# Designing a nanobody against a Synechococcales acetyltransferase

How does a protein grip a helical surface covered in charge? On this acetyltransferase from Synechococcales, glutamates, aspartates and arginines surround scattered leucines and other nonpolar residues. A binder has to cover the greasy parts while giving partners to the polar groups it takes away from water.

The target sequence, which may be one domain of the protein: MAEPTLQELQDSIEELEAYRNRLRDDVIAMGKKLKLPQKRIDATVAEHAELQRLEEVLEQLLKQRDTMANA

The starting nanobody: QVQLQESGGGLVQAGDSLRLSCTTSGSINSGYSMGWFRQAPGEEREFGASISFSGYTIYADSVKGRFTISRDNAKNTVYLQMNSLKAEDTAVYYCAASNRLDMTRSSRIDYWGQGTQVTVSS

Backbone model:
Amino acid sequence: MAEPTLQELQDSIEELEAYRNRLRDDVIAMGKKLKLPQKRIDATVAEHAELQRLEEVLEQLLKQRDTMANA
Amino acid sequence: QVQLQESGGGLVQAGDSLRLSCTTSGSINSGYSMGWFRQAPGEEREFGASISFSGYTIYADSVKGRFTISRDNAKNTVYLQMNSLKAEDTAVYYCAASNRLDMTRSSRIDYWGQGTQVTVSS
Repeated sequence: MAEPTLQELQDSIEELEAYRNRLRDDVIAMGKKLKLPQKRIDATVAEHAELQRLEEVLEQLLKQRDTMANA
Repeated sequence: QVQLQESGGGLVQAGDSLRLSCTTSGSINSGYSMGWFRQAPGEEREFGASISFSGYTIYADSVKGRFTISRDNAKNTVYLQMNSLKAEDTAVYYCAASNRLDMTRSSRIDYWGQGTQVTVSS
């Protein structure tokens, strides 16, 4: 697979951040619908497996971008 | 309602160290990145350092090697250890929170603190 350009990588980061934020907002909204205390909602977000996986992917993309920008 | 409160600013001599803290007086949503911007008189707010919820750090070139950011998620607190301070570090330091891991631009900030003054005399 061809390496992305720096701009393609930046676009992917921004799209994935937007997706992560929508998912987090959905998790929060469900907690509010279930009338969970705010601390429980915060814990649910922190422990959410897909949100954790998205953050890990974003970290790798950010590291890749920084490597490309310095090359 | 999220509010950010900085503490630890003050007047120090060049070469000194100072540690800033930022805590919320309310609940902040998990998954937020936290960081610090600074503003010298007559200048725009500029990015200093940030740390993601999982601990990924970003530093502006001007502070790399001298500043260290850390966070304690259980206390909703972020710290900025500032070593080898220079007169050019004199600024109001603003705590910031963003729902993006890359929060290096001020336009990406969701919440700002009120600021704490750091003054470095020579």

All structures and outcomes here are computed, with changes in binding reflecting how a structure prediction model rates each variant's interface. Numbering runs sequentially along each chain and follows no antibody scheme. Each variant is compared with its parent, the best design so far. Swaps are always in the nanobody, mainly around its binding loops, CDR1 to CDR3, and the residues they touch are the target's.

1. What happens if we change aspartate 102 to lysine? This CDR3 aspartate forms a salt bridge with Arg65, rests on Leu62 and hydrogen-bonds to Glu17 through its backbone. The variant scores far below the parent, and the model cannot place it with confidence. A positive charge facing Arg65 probably turns attraction into repulsion.

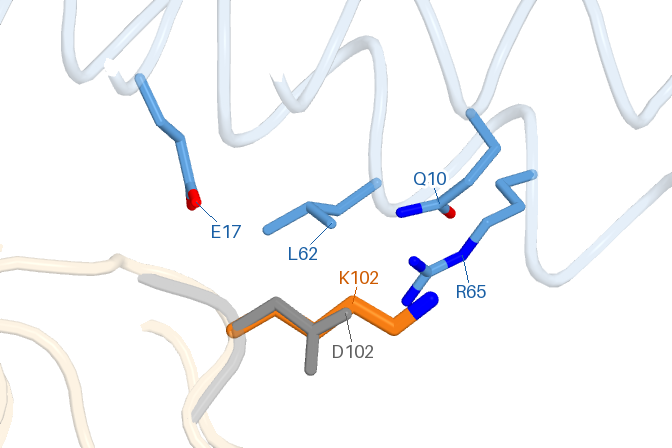
Aspartate 102 to lysine, overlaid on the parent's pose near Glu17, Leu62 and Arg65, with the old side chain gray, the new one orange and target residues blue. Each close-up shows one of several predicted models, with close polar atoms joined by dashes; only those that persist from model to model count as bonds in the text.

2. How about tyrosine 32 to glutamate, asparagine 99 to tryptophan and leucine 101 to tyrosine together? In CDR1, Tyr32 lies against Arg24. In CDR3, Asn99 touches Arg20 and Asn21, while Leu101 meets Glu17, Arg20, Glu55 and Leu58. The combination is predicted to be harmful. Glu32 finds no lasting partner, Trp99 leans on Arg24, and Tyr101 reaches Glu59 and Leu62. Losing the ring at 32 may matter, but we cannot divide the blame among simultaneous swaps.

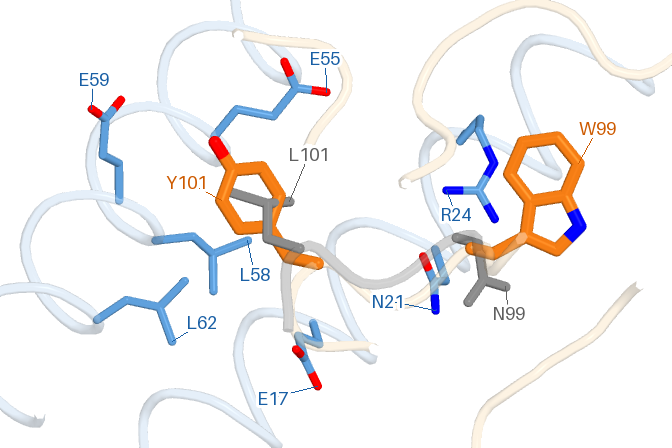
Leucine 101 to tyrosine and asparagine 99 to tryptophan, with the target's Glu17, Arg24, Glu55 and Leu62.

3. What do phenylalanine 53 to leucine, isoleucine 58 to tyrosine and arginine 100 to lysine do together? In CDR2, Phe53 only grazes Ala46 and Glu55, and Ile58 has no consistent contact; Arg100 in CDR3 rests on Glu17. This variant scores above the parent and takes its place. Leu53 settles against Val45 and Ala46, Tyr58 reaches Leu62 and Asp66, and Lys100 stays on Glu17. The added CDR2 packing is a plausible cause, though no swap is tested alone here.

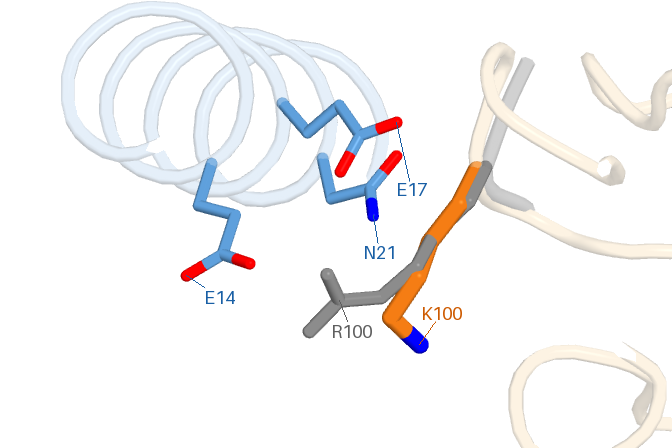
Arginine 100 to lysine, beside the target's Glu14, Glu17 and Asn21.

4. How much changes with serine 52 to glycine? The CDR2 serine hydrogen-bonds to Glu55. By the model, the variant is much less likely to bind. Glycine hardly reaches Glu55, and the binder's Tyr56 slips off Glu55 and Glu56. The small hydroxyl probably secures the loop, and glycine's flexibility may add to the cost.

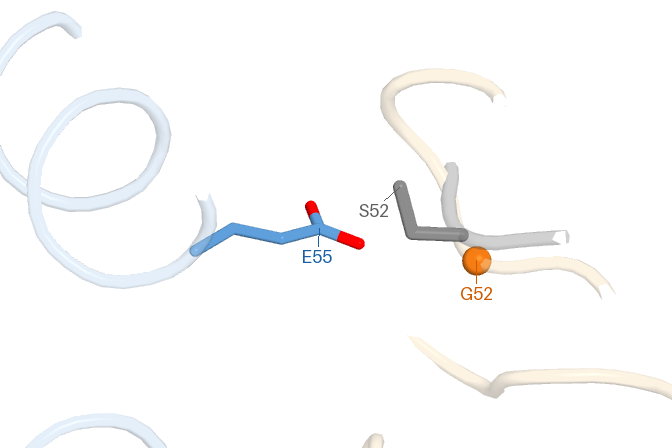
Serine 52 to glycine, next to the target's Glu55.

5. Where does tyrosine 56 to asparagine take us? This CDR2 ring lies across Glu55, Glu56 and Glu59. The variant falls far below the parent. Asparagine keeps only Glu59, while the binder's Ser54 loses its backbone bond to Glu55 and its Tyr58 leaves Asp66. A short polar side chain seems a poor cover for the carbon stems of these glutamates.

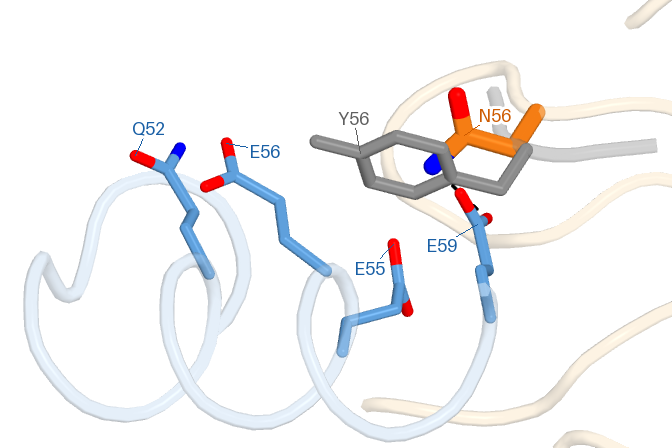
Tyrosine 56 to asparagine, with the target's Glu55, Glu56 and Glu59.

6. And tyrosine 56 to lysine, which offers a positive charge to the glutamates that the ring touches? The swap is predicted to be very harmful. Lysine does form a salt bridge with Glu59, but the packing on Glu55 and Glu56 disappears. An exposed ion pair competes with water, and apparently cannot repay that loss.

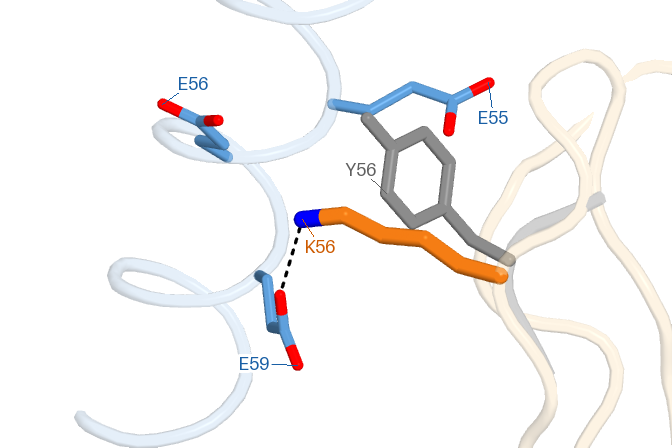
Tyrosine 56 to lysine, with the parent overlaid on the new pose near Glu55, Glu56 and Glu59.

7. What does leucine 101 to tyrosine do by itself? In this parent the leucine touches Glu55 and Leu58, with its backbone bonded to Glu17. The variant is more likely to bind, by the model, and becomes the parent. Tyrosine keeps those contacts, spreads onto Glu17, Arg20, Glu59 and Leu62, and hydrogen-bonds to the backbone of Glu55. A broad ring with a polar tip seems well suited to this mixed surface. The same swap was in variant 2, where its companions or the different parent may have masked its value.

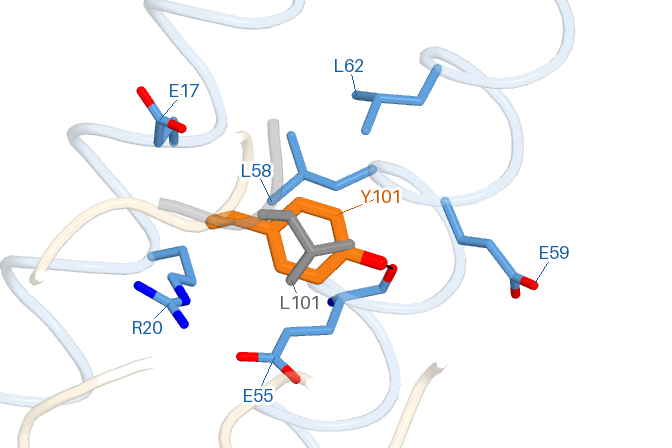
Leucine 101 to tyrosine, among the target's Glu17, Arg20, Glu55, Leu58, Glu59 and Leu62.

8. What should we expect from tyrosine 56 to valine, again replacing the ring that lies over Glu55, Glu56 and Glu59? The swap is predicted to be helpful and is carried forward. Valine packs against both Glu55 and Glu59, whereas asparagine and lysine held only Glu59. This suggests that the position needs nonpolar contact more than size. The binder's Asp61 also gives up a hydrogen bond to Asn70 and an unfavorable approach to Asp66, so relief of repulsion may contribute.

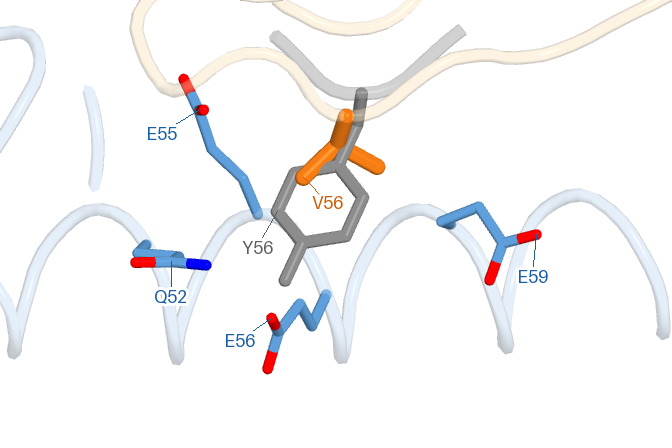
Tyrosine 56 to valine, with the target's Glu55, Glu56 and Glu59.

9. What comes of combining valine 56 to asparagine, asparagine 99 to glutamine and aspartate 102 to tyrosine? Val56 covers Glu55 and Glu59, the backbone of Asn99 bonds to Arg20 and Arg24, and Asp102 pairs with Arg65. The variant scores far below the parent, with no reliable binding arrangement. Asparagine at 56 and loss of the aspartate were each costly before, so either could be responsible; the glutamine's effect is unknown.

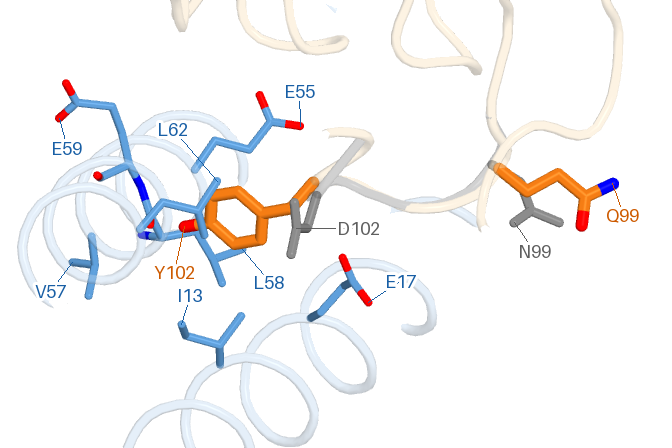
Aspartate 102 to tyrosine and asparagine 99 to glutamine, overlaid on the parent's pose near Glu17, Glu55, Leu58 and Leu62.

10. How does lysine 100 to tyrosine fare, where the lysine rests against Glu17? By the model, binding becomes less likely. Tyrosine still touches Glu17, but the binder's Asn29 loses its hold on Asp42. Removing a positive charge beside a glutamate may be the cost, although the local contacts do not settle it.

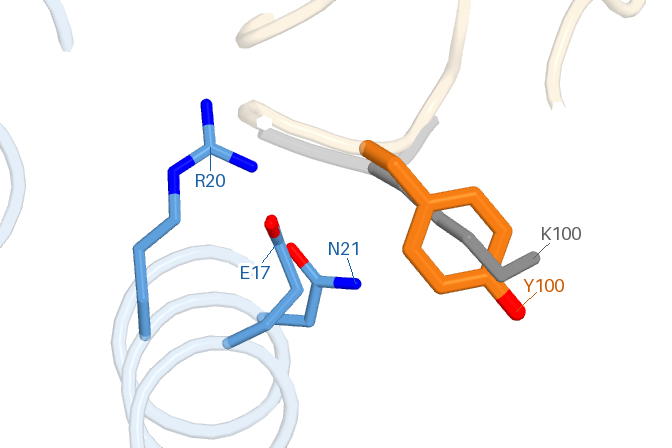
Lysine 100 to tyrosine, near the target's Glu17, Arg20 and Asn21.

11. What is the effect of threonine 57 to valine, at a CDR2 position that just brushes Glu59? The swap is predicted to be harmless, with no clear gain, so the parent stays. Valine makes the same faint contact. The two side chains are similar in shape, and the hydroxyl apparently does little for the interface.

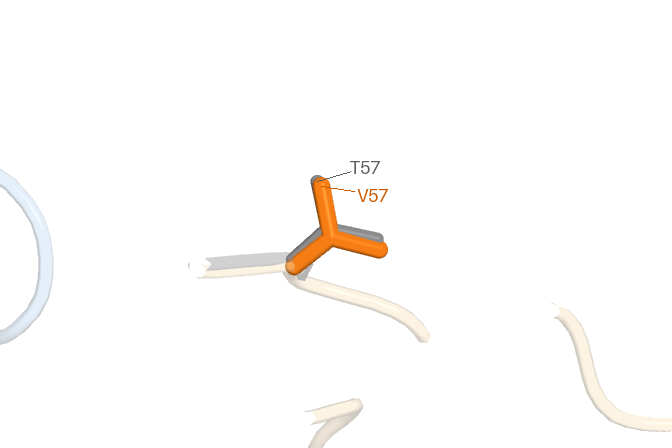
Threonine 57 to valine, with no target residue close enough to draw.

12. What about serine 30 to aspartate? This CDR1 serine nestles against Ile28, Asp42 and Val45 and hydrogen-bonds to Gln38 and Asp42. The variant scores far below the parent. Aspartate makes no stable contact, and the binder's Asn29 also lets go of Asp42. Replacing a hydrogen-bond donor with a negative charge beside Asp42 probably drives the loop away.

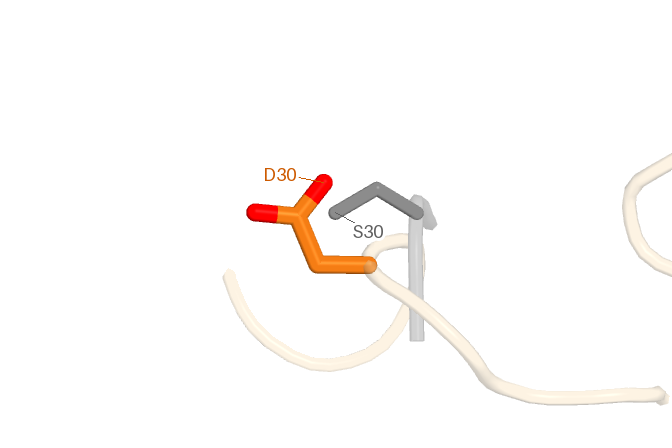
Serine 30 to aspartate, with the parent overlaid on the new pose and no target residue within drawing range.

13. How does the interface respond to tyrosine 58 to glutamate? The tyrosine now lies on Leu62 and Lys63 and hydrogen-bonds to Asp66 and the backbone of Leu62. The swap is predicted to be very harmful, and the model finds no convincing pose. Glutamate lacks both the ring and the donor hydroxyl, and would probably be repelled by Asp66.

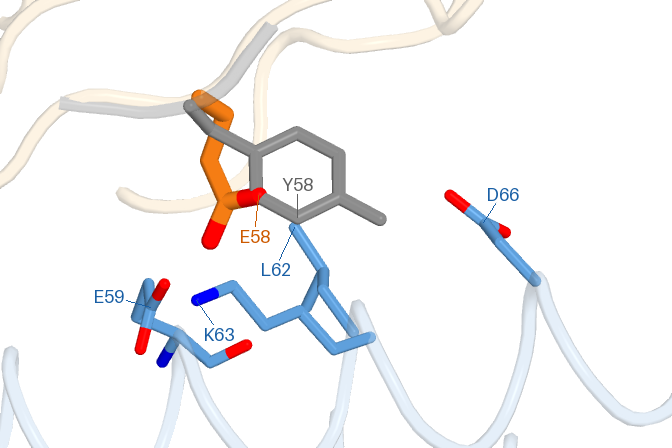
Tyrosine 58 to glutamate, overlaid on the parent's pose near Glu59, Leu62, Lys63 and Asp66.

14. What if we try aspartate 102 to serine, putting a small neutral group in place of the partner of Arg65? The model rates binding much less likely and again cannot settle the complex. Serine brings no positive charge, so repulsion alone cannot explain this position. The salt bridge itself appears to be needed.

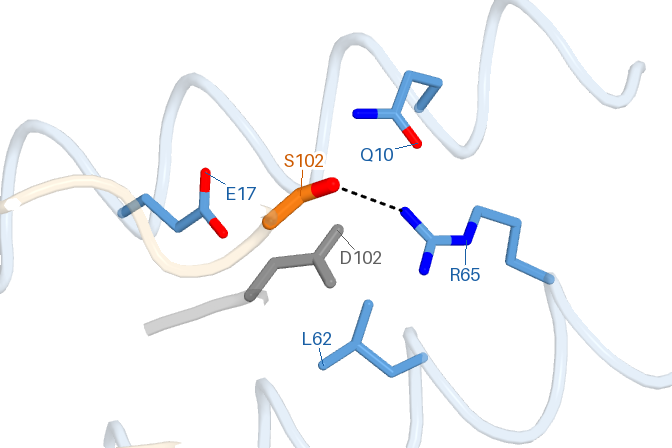
Aspartate 102 to serine, with the target's Glu17, Leu62 and Arg65.

15. And tyrosine 58 to tryptophan, exchanging the ring that bonds to Leu62 and Asp66 for a larger one? The variant scores far below the parent. Tryptophan lies against Glu59, Leu62 and Lys63 but makes neither hydrogen bond, and the binder's Thr104 loses its bond to Arg65. Taken with the glutamate result, this suggests that tyrosine's precisely placed hydroxyl matters as well as its ring.

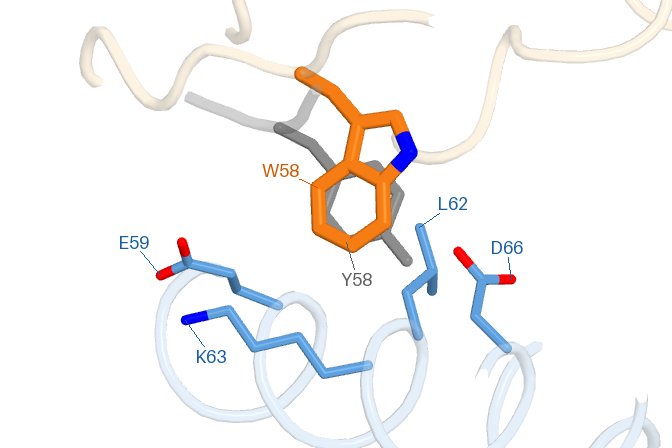
Tyrosine 58 to tryptophan, with the target's Glu59, Leu62, Lys63 and Asp66.

16. What happens on returning leucine 53 to phenylalanine? The leucine now sits among Arg20, Arg24, Val45 and Leu51. The variant scores about level with the parent, which is kept. Phenylalanine retains these contacts and adds Glu55, while the binder's Asn29 leaves Asp42. Either side chain seems to fit, hinting that the gain in variant 3 came from its other swaps, though the background has since changed.

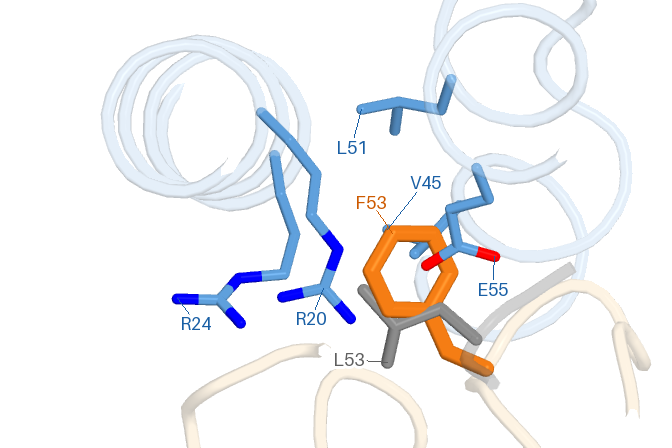
Leucine 53 to phenylalanine, among the target's Arg20, Arg24, Val45, Leu51 and Glu55.

17. What does serine 33 to glutamate do, given that this CDR1 serine hydrogen-bonds to Arg20? By the model, the variant is far less likely to bind. Glutamate forms salt bridges with Arg20 and Arg24, but the binder's Leu53 loses Arg20 and its Asn29 loses Asp42. The longer, charged side chain may disturb its neighbors more than the new pairs can compensate.

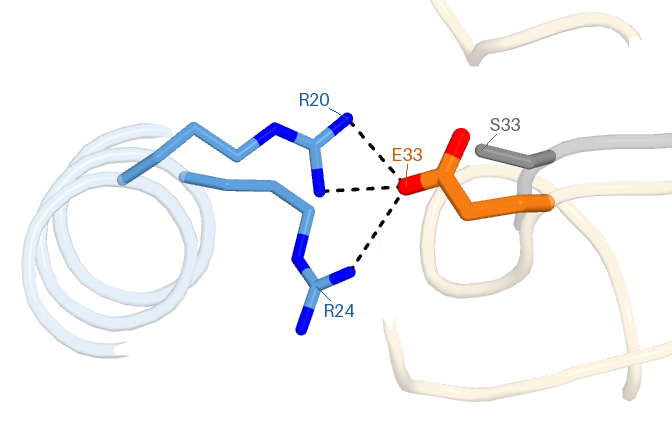
Serine 33 to glutamate, facing the target's Arg20 and Arg24.

18. How do tyrosine 101 to asparagine, threonine 104 to tyrosine and arginine 108 to lysine act together in CDR3? Tyr101 spans the surface from Glu17 to Leu62, Thr104 bonds to Arg65, and Arg108 pairs with Glu17. The set is predicted to be very harmful. The nanobody shifts, Asn101 covers less surface despite bonding to Arg20 and Glu55, and neither Tyr104 nor Lys108 holds a contact. Any of these losses could contribute.

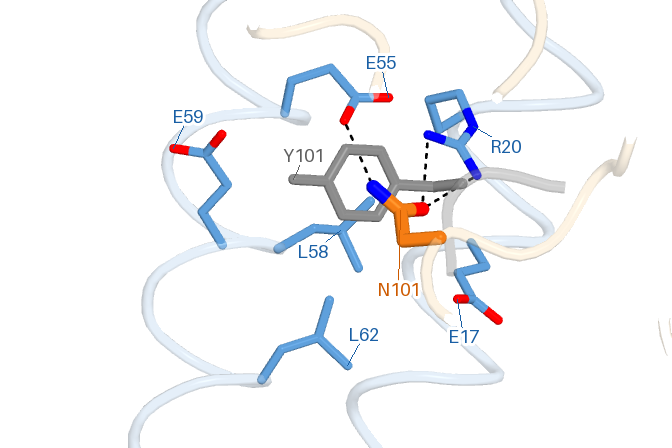
Tyrosine 101 to asparagine, with the target's Glu17, Arg20, Glu55, Leu58 and Leu62.

19. What about leucine 53 to isoleucine, which moves the branch point of the side chain touching Arg20, Arg24, Val45 and Leu51? The score hardly moves, and the parent stays. Isoleucine keeps all but Leu51, while the binder's Ser33 loses its bond to Arg20. This position appears to accept several nonpolar shapes.

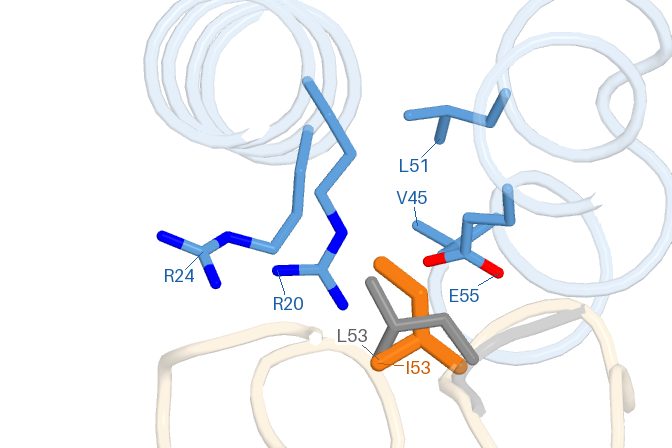
Leucine 53 to isoleucine, near the target's Arg20, Arg24, Val45 and Leu51.

The best design is therefore variant 8, which scores far above the start. It carries phenylalanine 53 to leucine, tyrosine 56 to valine, isoleucine 58 to tyrosine, arginine 100 to lysine and leucine 101 to tyrosine, and the model is confident of its interface.

Its sequence: QVQLQESGGGLVQAGDSLRLSCTTSGSINSGYSMGWFRQAPGEEREFGASISLSGVTYYADSVKGRFTISRDNAKNTVYLQMNSLKAEDTAVYYCAASNKYDMTRSSRIDYWGQGTQVTVSS

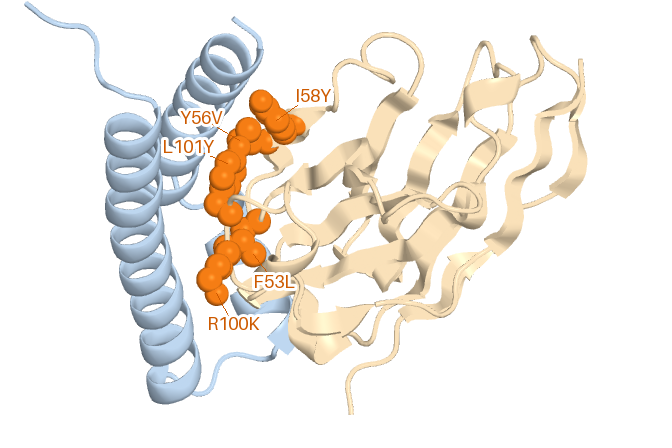
The final complex, with the target pale blue, the nanobody pale orange and the side chains that differ from the start as orange spheres.

So what does this target want from a binder? In CDR3, the predictions favor tyrosine at 101 across the target's Leu58 and Leu62, aspartate at 102 facing Arg65, and, more tentatively, a positive side chain at 100 beside Glu17. In CDR2 they favor serine at 52 for Glu55, a nonpolar residue at 53, compact valine at 56 against Glu55 and Glu59, and tyrosine at 58, bonding to Asp66 and the backbone of Leu62. Position 57 takes threonine or valine. In CDR1 they favor keeping the small serines at 30 and 33, which meet the target's Asp42 and Arg20.

The predictions argue against acids at binder positions 30, 33 and 58, asparagine or lysine at 56, and the loss of a well-placed hydroxyl or of the acid at 102. Charged as this surface is, the new salt bridges from positions 33 and 56 both come with lost packing and much weaker predicted binding.